# A nanobody against an acidic face of bacterial ferredoxin

The nanobody covered a largely helical surface of a bacterial ferredoxin, where aspartates and glutamates lay among histidines, a proline and a few hydrophobic side chains. All structures here were computer models, and the effects on binding were predicted from them rather than measured.

Target sequence: MAYVVTEACIDLLDKACTEECPVDCIYEGARMMYINPDECVDCGKCMPACPNDAIFWEHKIPEEQKHFVDIAVDFCEDADASGGAEDLGPVGHDHPSIDEVAKK

Starting nanobody: EVQLVESGGGVVQPGGSLRLSCAASGFSIRYFDMAWYRQAAGIERELIASIEVDGTTDYVDSVKGRFTISRDNSENTMYLQMNSLRAEDTGLYYCARVLYRKGEAKYWGQGTLVTVSS

Co-folded model of the target and the binder:
């Protein structure tokens, strides 16, 4: 189980959530943040830290946004986003499905 | 749980056509890159066609012009239309959900057998 960043983060990319993660598992894409679900320890501190309310516990995600669970897994596996977000830095791209979302 | 179920395989004569289907459940195919692979006897499974989230398709040279990958997001189903079939097209055909930069299959179906023989 993990916390998941959803659509509200796209193009707002506040990053406040990264300051609260005790395991540094919230990775920066180009338009949104991604939580590595294999590293997340379910502490929940990132959720209230997000000023845009983009972060949900996996089982509490609105039905229309449940695809963000799979998007986070795909992004982190494909980009090798693991081992610490601070050391990795910005990935420089997003999951392809995010590229289809209109810019604000 | 993610599941991919292929169907539509069978026995067909050279020059014939088949349409394969891949029914997906547990995720929405519209958000992910998908692909068809095939495996002939004694050969490693090979990528033959792919369709990206944005609809871009790609094919290996041996099937280009003969095979068409497509999907119907409302039915959560991917297709492979195979025309002008040849004996070397014989094999087990798998659909897959594929990582978008690495190109590695993450999930596989069980496969559907296509036999091209006279």

Residues are numbered sequentially along each chain, not by an antibody scheme. Each mutant was made from and compared with the baseline, the best design up to that point.

## The binding loops and their surroundings

F27Y+D54E+L99Q+R101Q ranked far lower than the starting design. In the baseline's CDR3, Leu99 had rested against target Glu77 and Asp78, while Arg101 touched target His93 and hydrogen-bonded through its backbone to Asp78. Binder Phe27 had only grazed target Asp70, and binder Asp54 lay near target Glu100. The mutant could not be placed reliably, and no single mutation could be blamed.

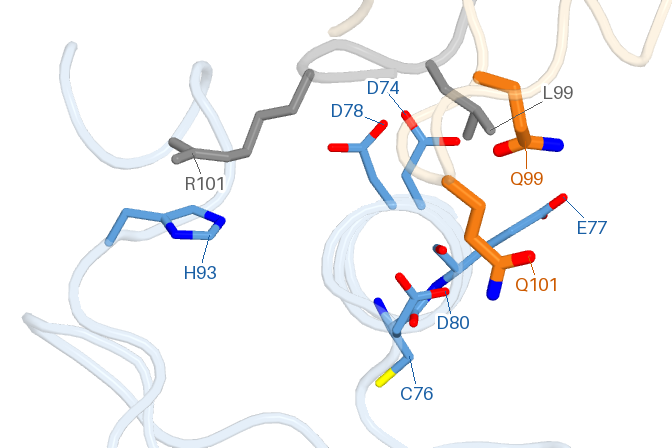
R101Q and L99Q are laid onto the earlier pose near target Glu77, Asp78 and His93, with old side chains gray, new ones orange and target residues blue. In every panel, a dashed line is a polar contact in that particular model; the description keeps to bonds found in a majority of the models.

D54E alone was predicted to bind worse. This CDR2 position faced the like charge of target Glu100, and a longer acid might have increased the repulsion, although there was no dependable pose to confirm this.

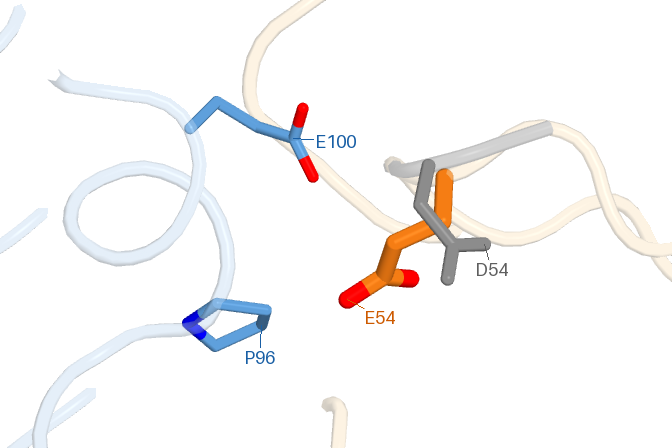
D54E is shown with target Pro96 and Glu100.

D33Y left the ranking about the same and was not kept. Neither side chain made lasting contact with the target from this CDR1 position. The hydrogen bond from binder Tyr100 to target His93 disappeared at no evident net cost.

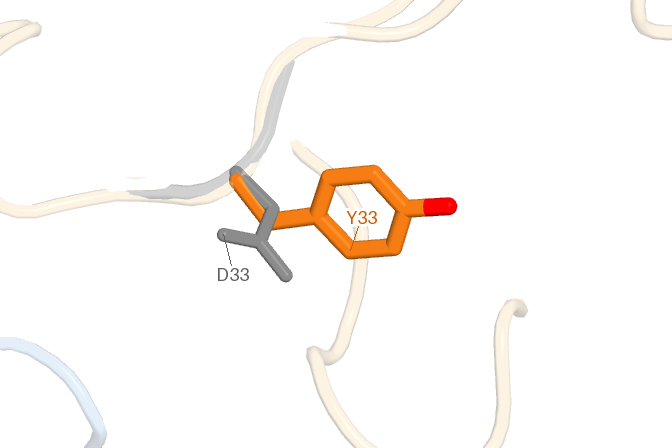
D33Y is shown with no target residue near enough to draw.

For D33Y+E52K+D54E+D58N the predicted effect was positive, and this mutant became the baseline. Binder Tyr33 now lay against target Pro96, a common pairing of aromatic and proline rings. In CDR2, positions 52 and 58 still had no steady partner, and Glu54 remained near target Glu100.

The set made the binder less negative, which plausibly suited an acidic target, but no mutation could take the credit. Alone, D33Y had been neutral and D54E unfavorable, so single changes were a poor guide to the combination.

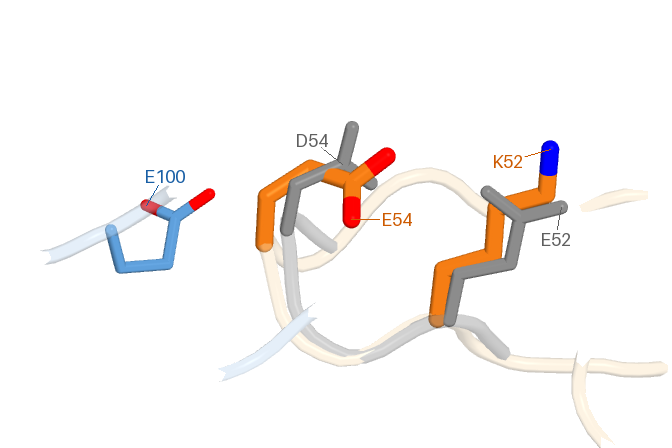
D54E and E52K are shown with target Glu100.

## CDR3 and the surface around target Asp78

Y100D was predicted to be severely damaging. Binder Tyr100 had nestled among target Asp74, Phe75, Asp78, His93, His95 and Pro96, with hydrogen bonds to His93 and, through its backbone, to Asp78. Aspartate gave no credible complex, probably because it removed the broad ring and brought negative charge between target acids.

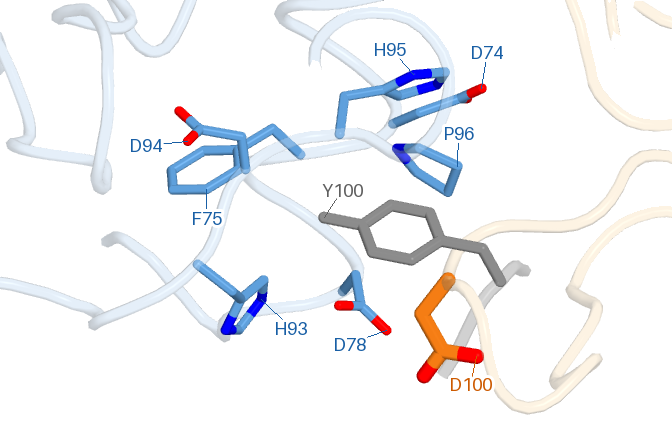
Y100D is shown among target Asp74, Phe75, Asp78, His93, His95 and Pro96.

R101N was predicted to be tolerated, with no real gain, so the baseline stood. Asparagine gave up the arginine's packing against target Asp78 and His93 but kept the backbone hydrogen bond to Asp78. The main chain therefore seemed to matter more here than the positive side chain.

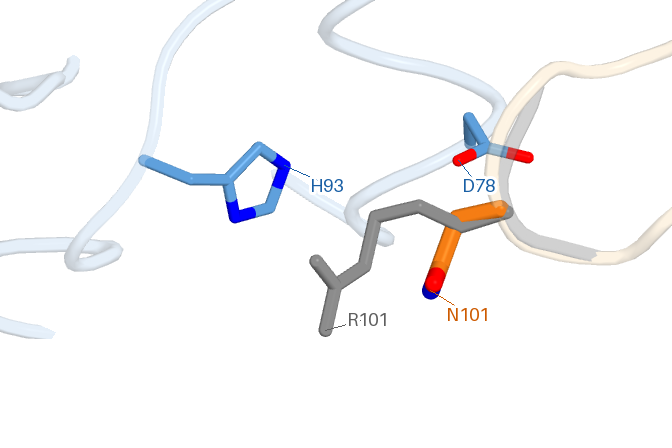
R101N is shown beside target Asp78 and His93.

F32H+R97H+Y100H+R101F ranked much lower. Binder Phe32 had covered target Asp70, Ile71, Asp74 and His95, and binder Arg97 had formed a salt bridge with Asp74. Histidine, being smaller and mostly uncharged, was probably a poor substitute for these residues and for Tyr100. With no settled pose, the separate effects, including that of R101F, remained unknown.

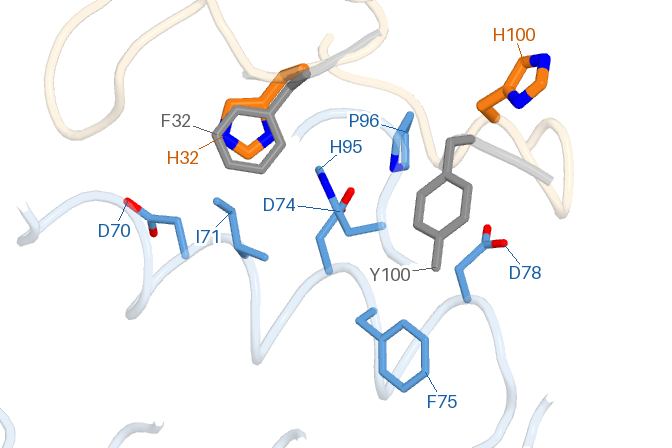
Y100H and F32H are laid onto the earlier pose near target Asp70, Ile71, Asp74, Phe75 and His95.

The predicted effect of K102L was strongly negative. Binder Lys102 had formed a salt bridge with target Asp80 and a hydrogen bond to the Glu77 backbone, while its own backbone bonded to Asp78. Leucine offered hydrocarbon without the charged amine, a likely reason why the model found no convincing fit.

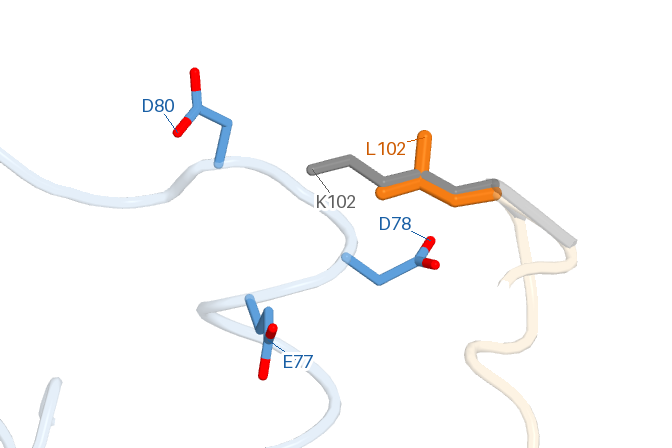
K102L is shown with target Glu77, Asp78 and Asp80.

## The edge at target Pro96 and Glu100

V53N was predicted to bind better and was carried forward. Binder Val53 had touched target Pro96 and Ser97. Asparagine stayed against Pro96 and added hydrogen bonds to its backbone and to Glu100, while the like-charge approach of binder Glu54 to Glu100 eased. A small amide apparently suited this partly polar edge by combining packing with hydrogen bonding.

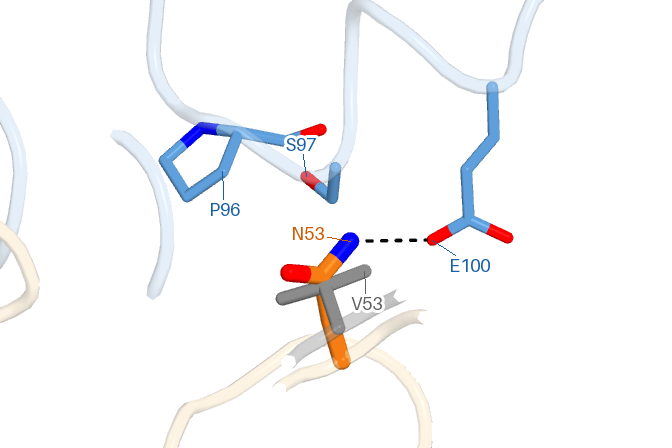
V53N is shown beside target Pro96, Ser97 and Glu100.

R30M ranked about level with the baseline and was not adopted. Binder Arg30 had only brushed target Glu100, and methionine found no regular partner. Binder Glu54 came to rest against Glu100 as Asn53 lost its hydrogen bond there, suggesting that this bond alone did not explain the advantage of asparagine.

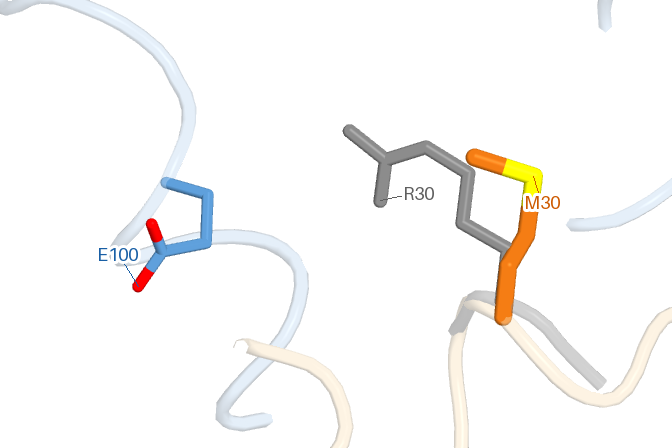
R30M is shown with target Glu100.

## CDR3 along target Glu77

K102Y was predicted to bind far worse. Tyrosine could donate a hydrogen bond but could not replace the lysine's salt bridge with target Asp80, and no trustworthy pose emerged. Together with the leucine result, this pointed to a need for a flexible, positively charged side chain.

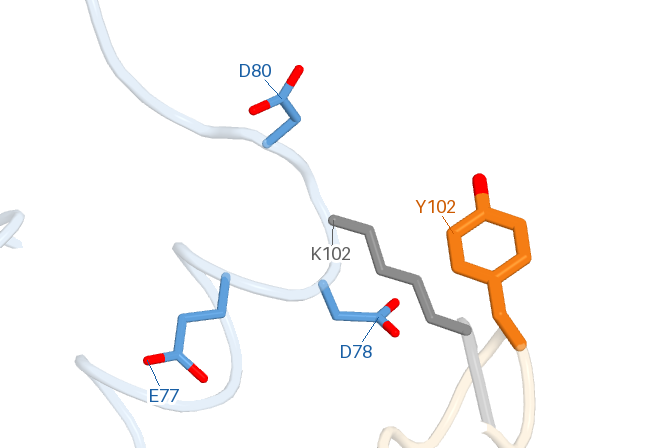
K102Y is shown near target Glu77, Asp78 and Asp80.

L99G ranked lower. Binder Leu99 had leaned on target Glu77, whereas glycine only skimmed Asp74 and Asp78. Binder Arg101 gained a hydrogen bond to target His93, but the salt bridge from binder Arg97 to Asp74 was lost. Leucine may thus have both supplied contact and steadied the loop for its neighbors.

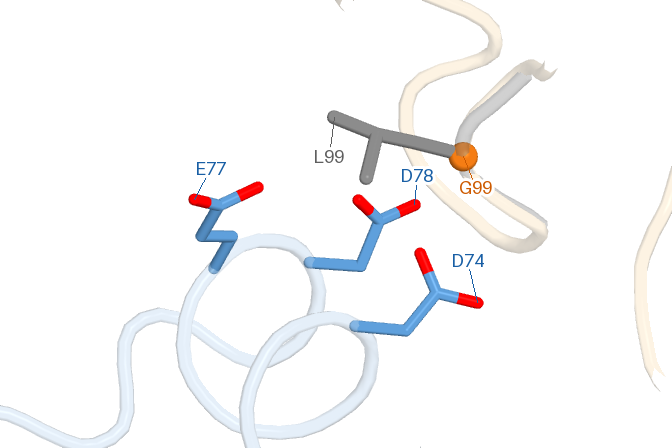
L99G is shown with target Asp74, Glu77 and Asp78.

## Across the site, from target Pro96 to Glu77

Y31F+Y33V+R101D+K102A had a large negative predicted effect. In CDR1, Tyr31 had contacted target His67 and Ser97, and Tyr33 had met Pro96. The mutant's placement was uncertain. Losing binder Lys102 was a plausible cause given the single mutants, as was adding an acid beside target Asp78, but the CDR1 mutations could also have contributed.

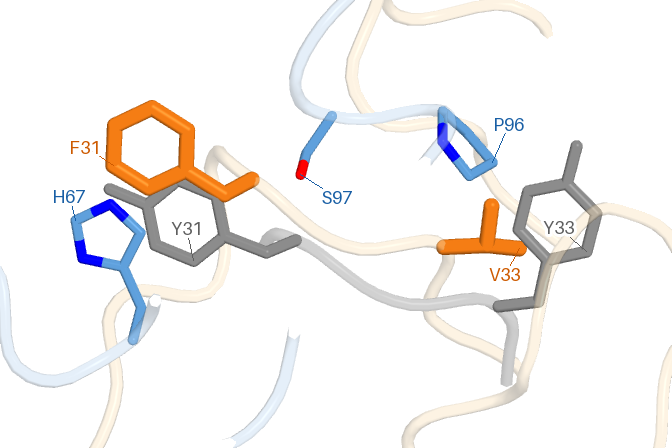
Y31F and Y33V are shown with target His67, Pro96 and Ser97.

N53A was predicted to be highly damaging. Alanine lacked the amide that had bonded to target Pro96 and Glu100, and the complex was no longer well defined. Since valine had supported a pose without those bonds, alanine probably fell short in packing as well as polarity.

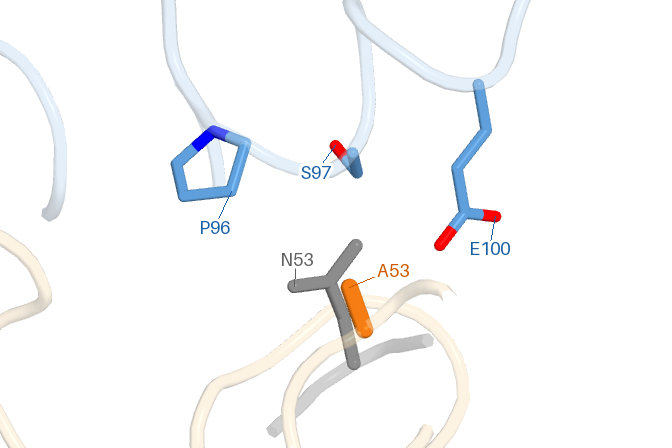
N53A is shown near target Pro96, Ser97 and Glu100.

Y100H+R101K+K102H+K106R ranked far below the baseline. It retained positive charge at binder positions 101 and 106, where Lys106 had paired with target Glu77, yet yielded no reliable binding geometry. Replacement of Tyr100 and Lys102 was the likeliest explanation, since each position had been sensitive on its own.

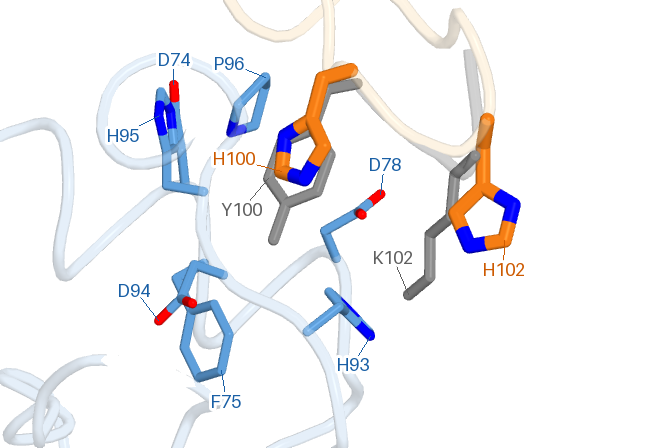
Y100H and K102H are shown with target Asp74, Phe75, Asp78, His93, His95 and Pro96.

N53V+E54S+L99N+K106S was predicted to bind much worse. It removed the binder's Asn53 amide, shortened the marginally contacting Glu54, and replaced Leu99 and Lys106, which had both lain against target Glu77. The mutant had no clear pose. Earlier results cast suspicion on positions 53 and 99 without establishing the cause.

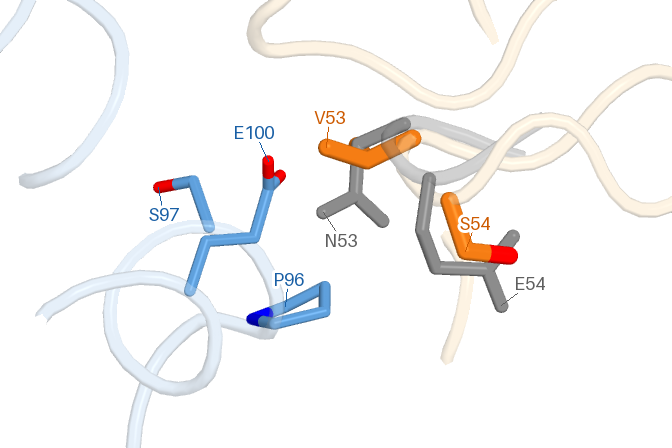
N53V and E54S are laid onto the earlier pose beside target Pro96, Ser97 and Glu100.

K106S alone ranked higher and was kept. Serine surrendered the lysine's salt bridge and packing with target Glu77, making only glancing contact there and at Asp74. Elsewhere, binder Phe27 settled against target Asp70, and binder Arg101 lost its packing against target Asp78. These contacts did not clearly explain the gain. The result did show that a modelled salt bridge could be dispensable, and that a poorly ranked combination could contain a useful mutation.

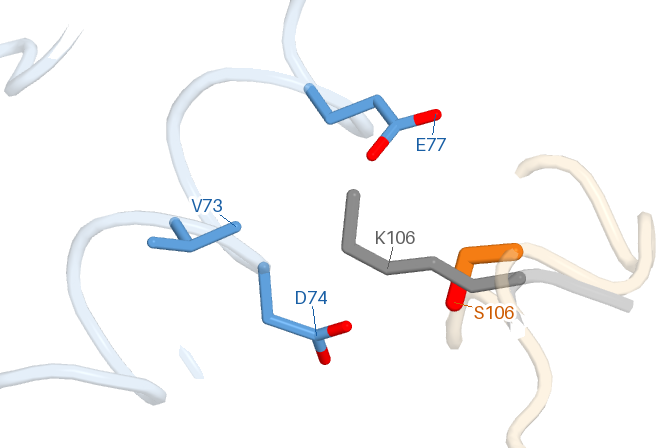
K106S is shown with target Val73, Asp74 and Glu77.

## The whole interface

The best design carried D33Y+E52K+V53N+D54E+D58N+K106S. It ranked far higher than the start, and its interface was predicted with confidence.

Final nanobody: EVQLVESGGGVVQPGGSLRLSCAASGFSIRYFYMAWYRQAAGIERELIASIKNEGTTNYVDSVKGRFTISRDNSENTMYLQMNSLRAEDTGLYYCARVLYRKGEASYWGQGTLVTVSS

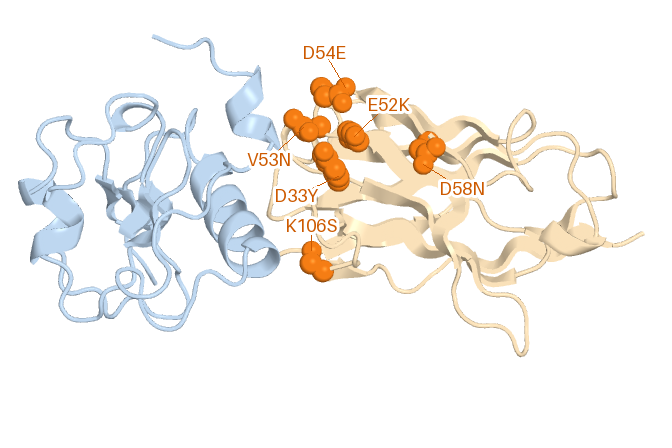
The final complex is shown with the target pale blue, the binder pale orange and side chains that differ from the start as orange spheres.

The predictions favored a binder anchored by CDR3. That meant a large aromatic Tyr100 against target Phe75, His93, His95 and Pro96, a positive Lys102 reaching target Asp80, and backbone hydrogen bonds to Asp78, with binder Leu99 packing alongside. Binder Tyr31, Phe32 and Arg97 covered the target helix from His67 to Asp74, the arginine pairing with Asp70 and Asp74, although none of these binder residues was tested alone.

Near target Pro96 and Glu100, the predictions preferred a small hydrogen-bonding amide at binder position 53. They also favored serine over lysine at binder position 106 and, as a group, mutations that made the binder less acidic. Positions 30 and 101 each tolerated an uncharged replacement. The binder changes to avoid, by these predictions, were an acid at 100, loss of the lysine at 102, glycine at 99 and alanine at 53.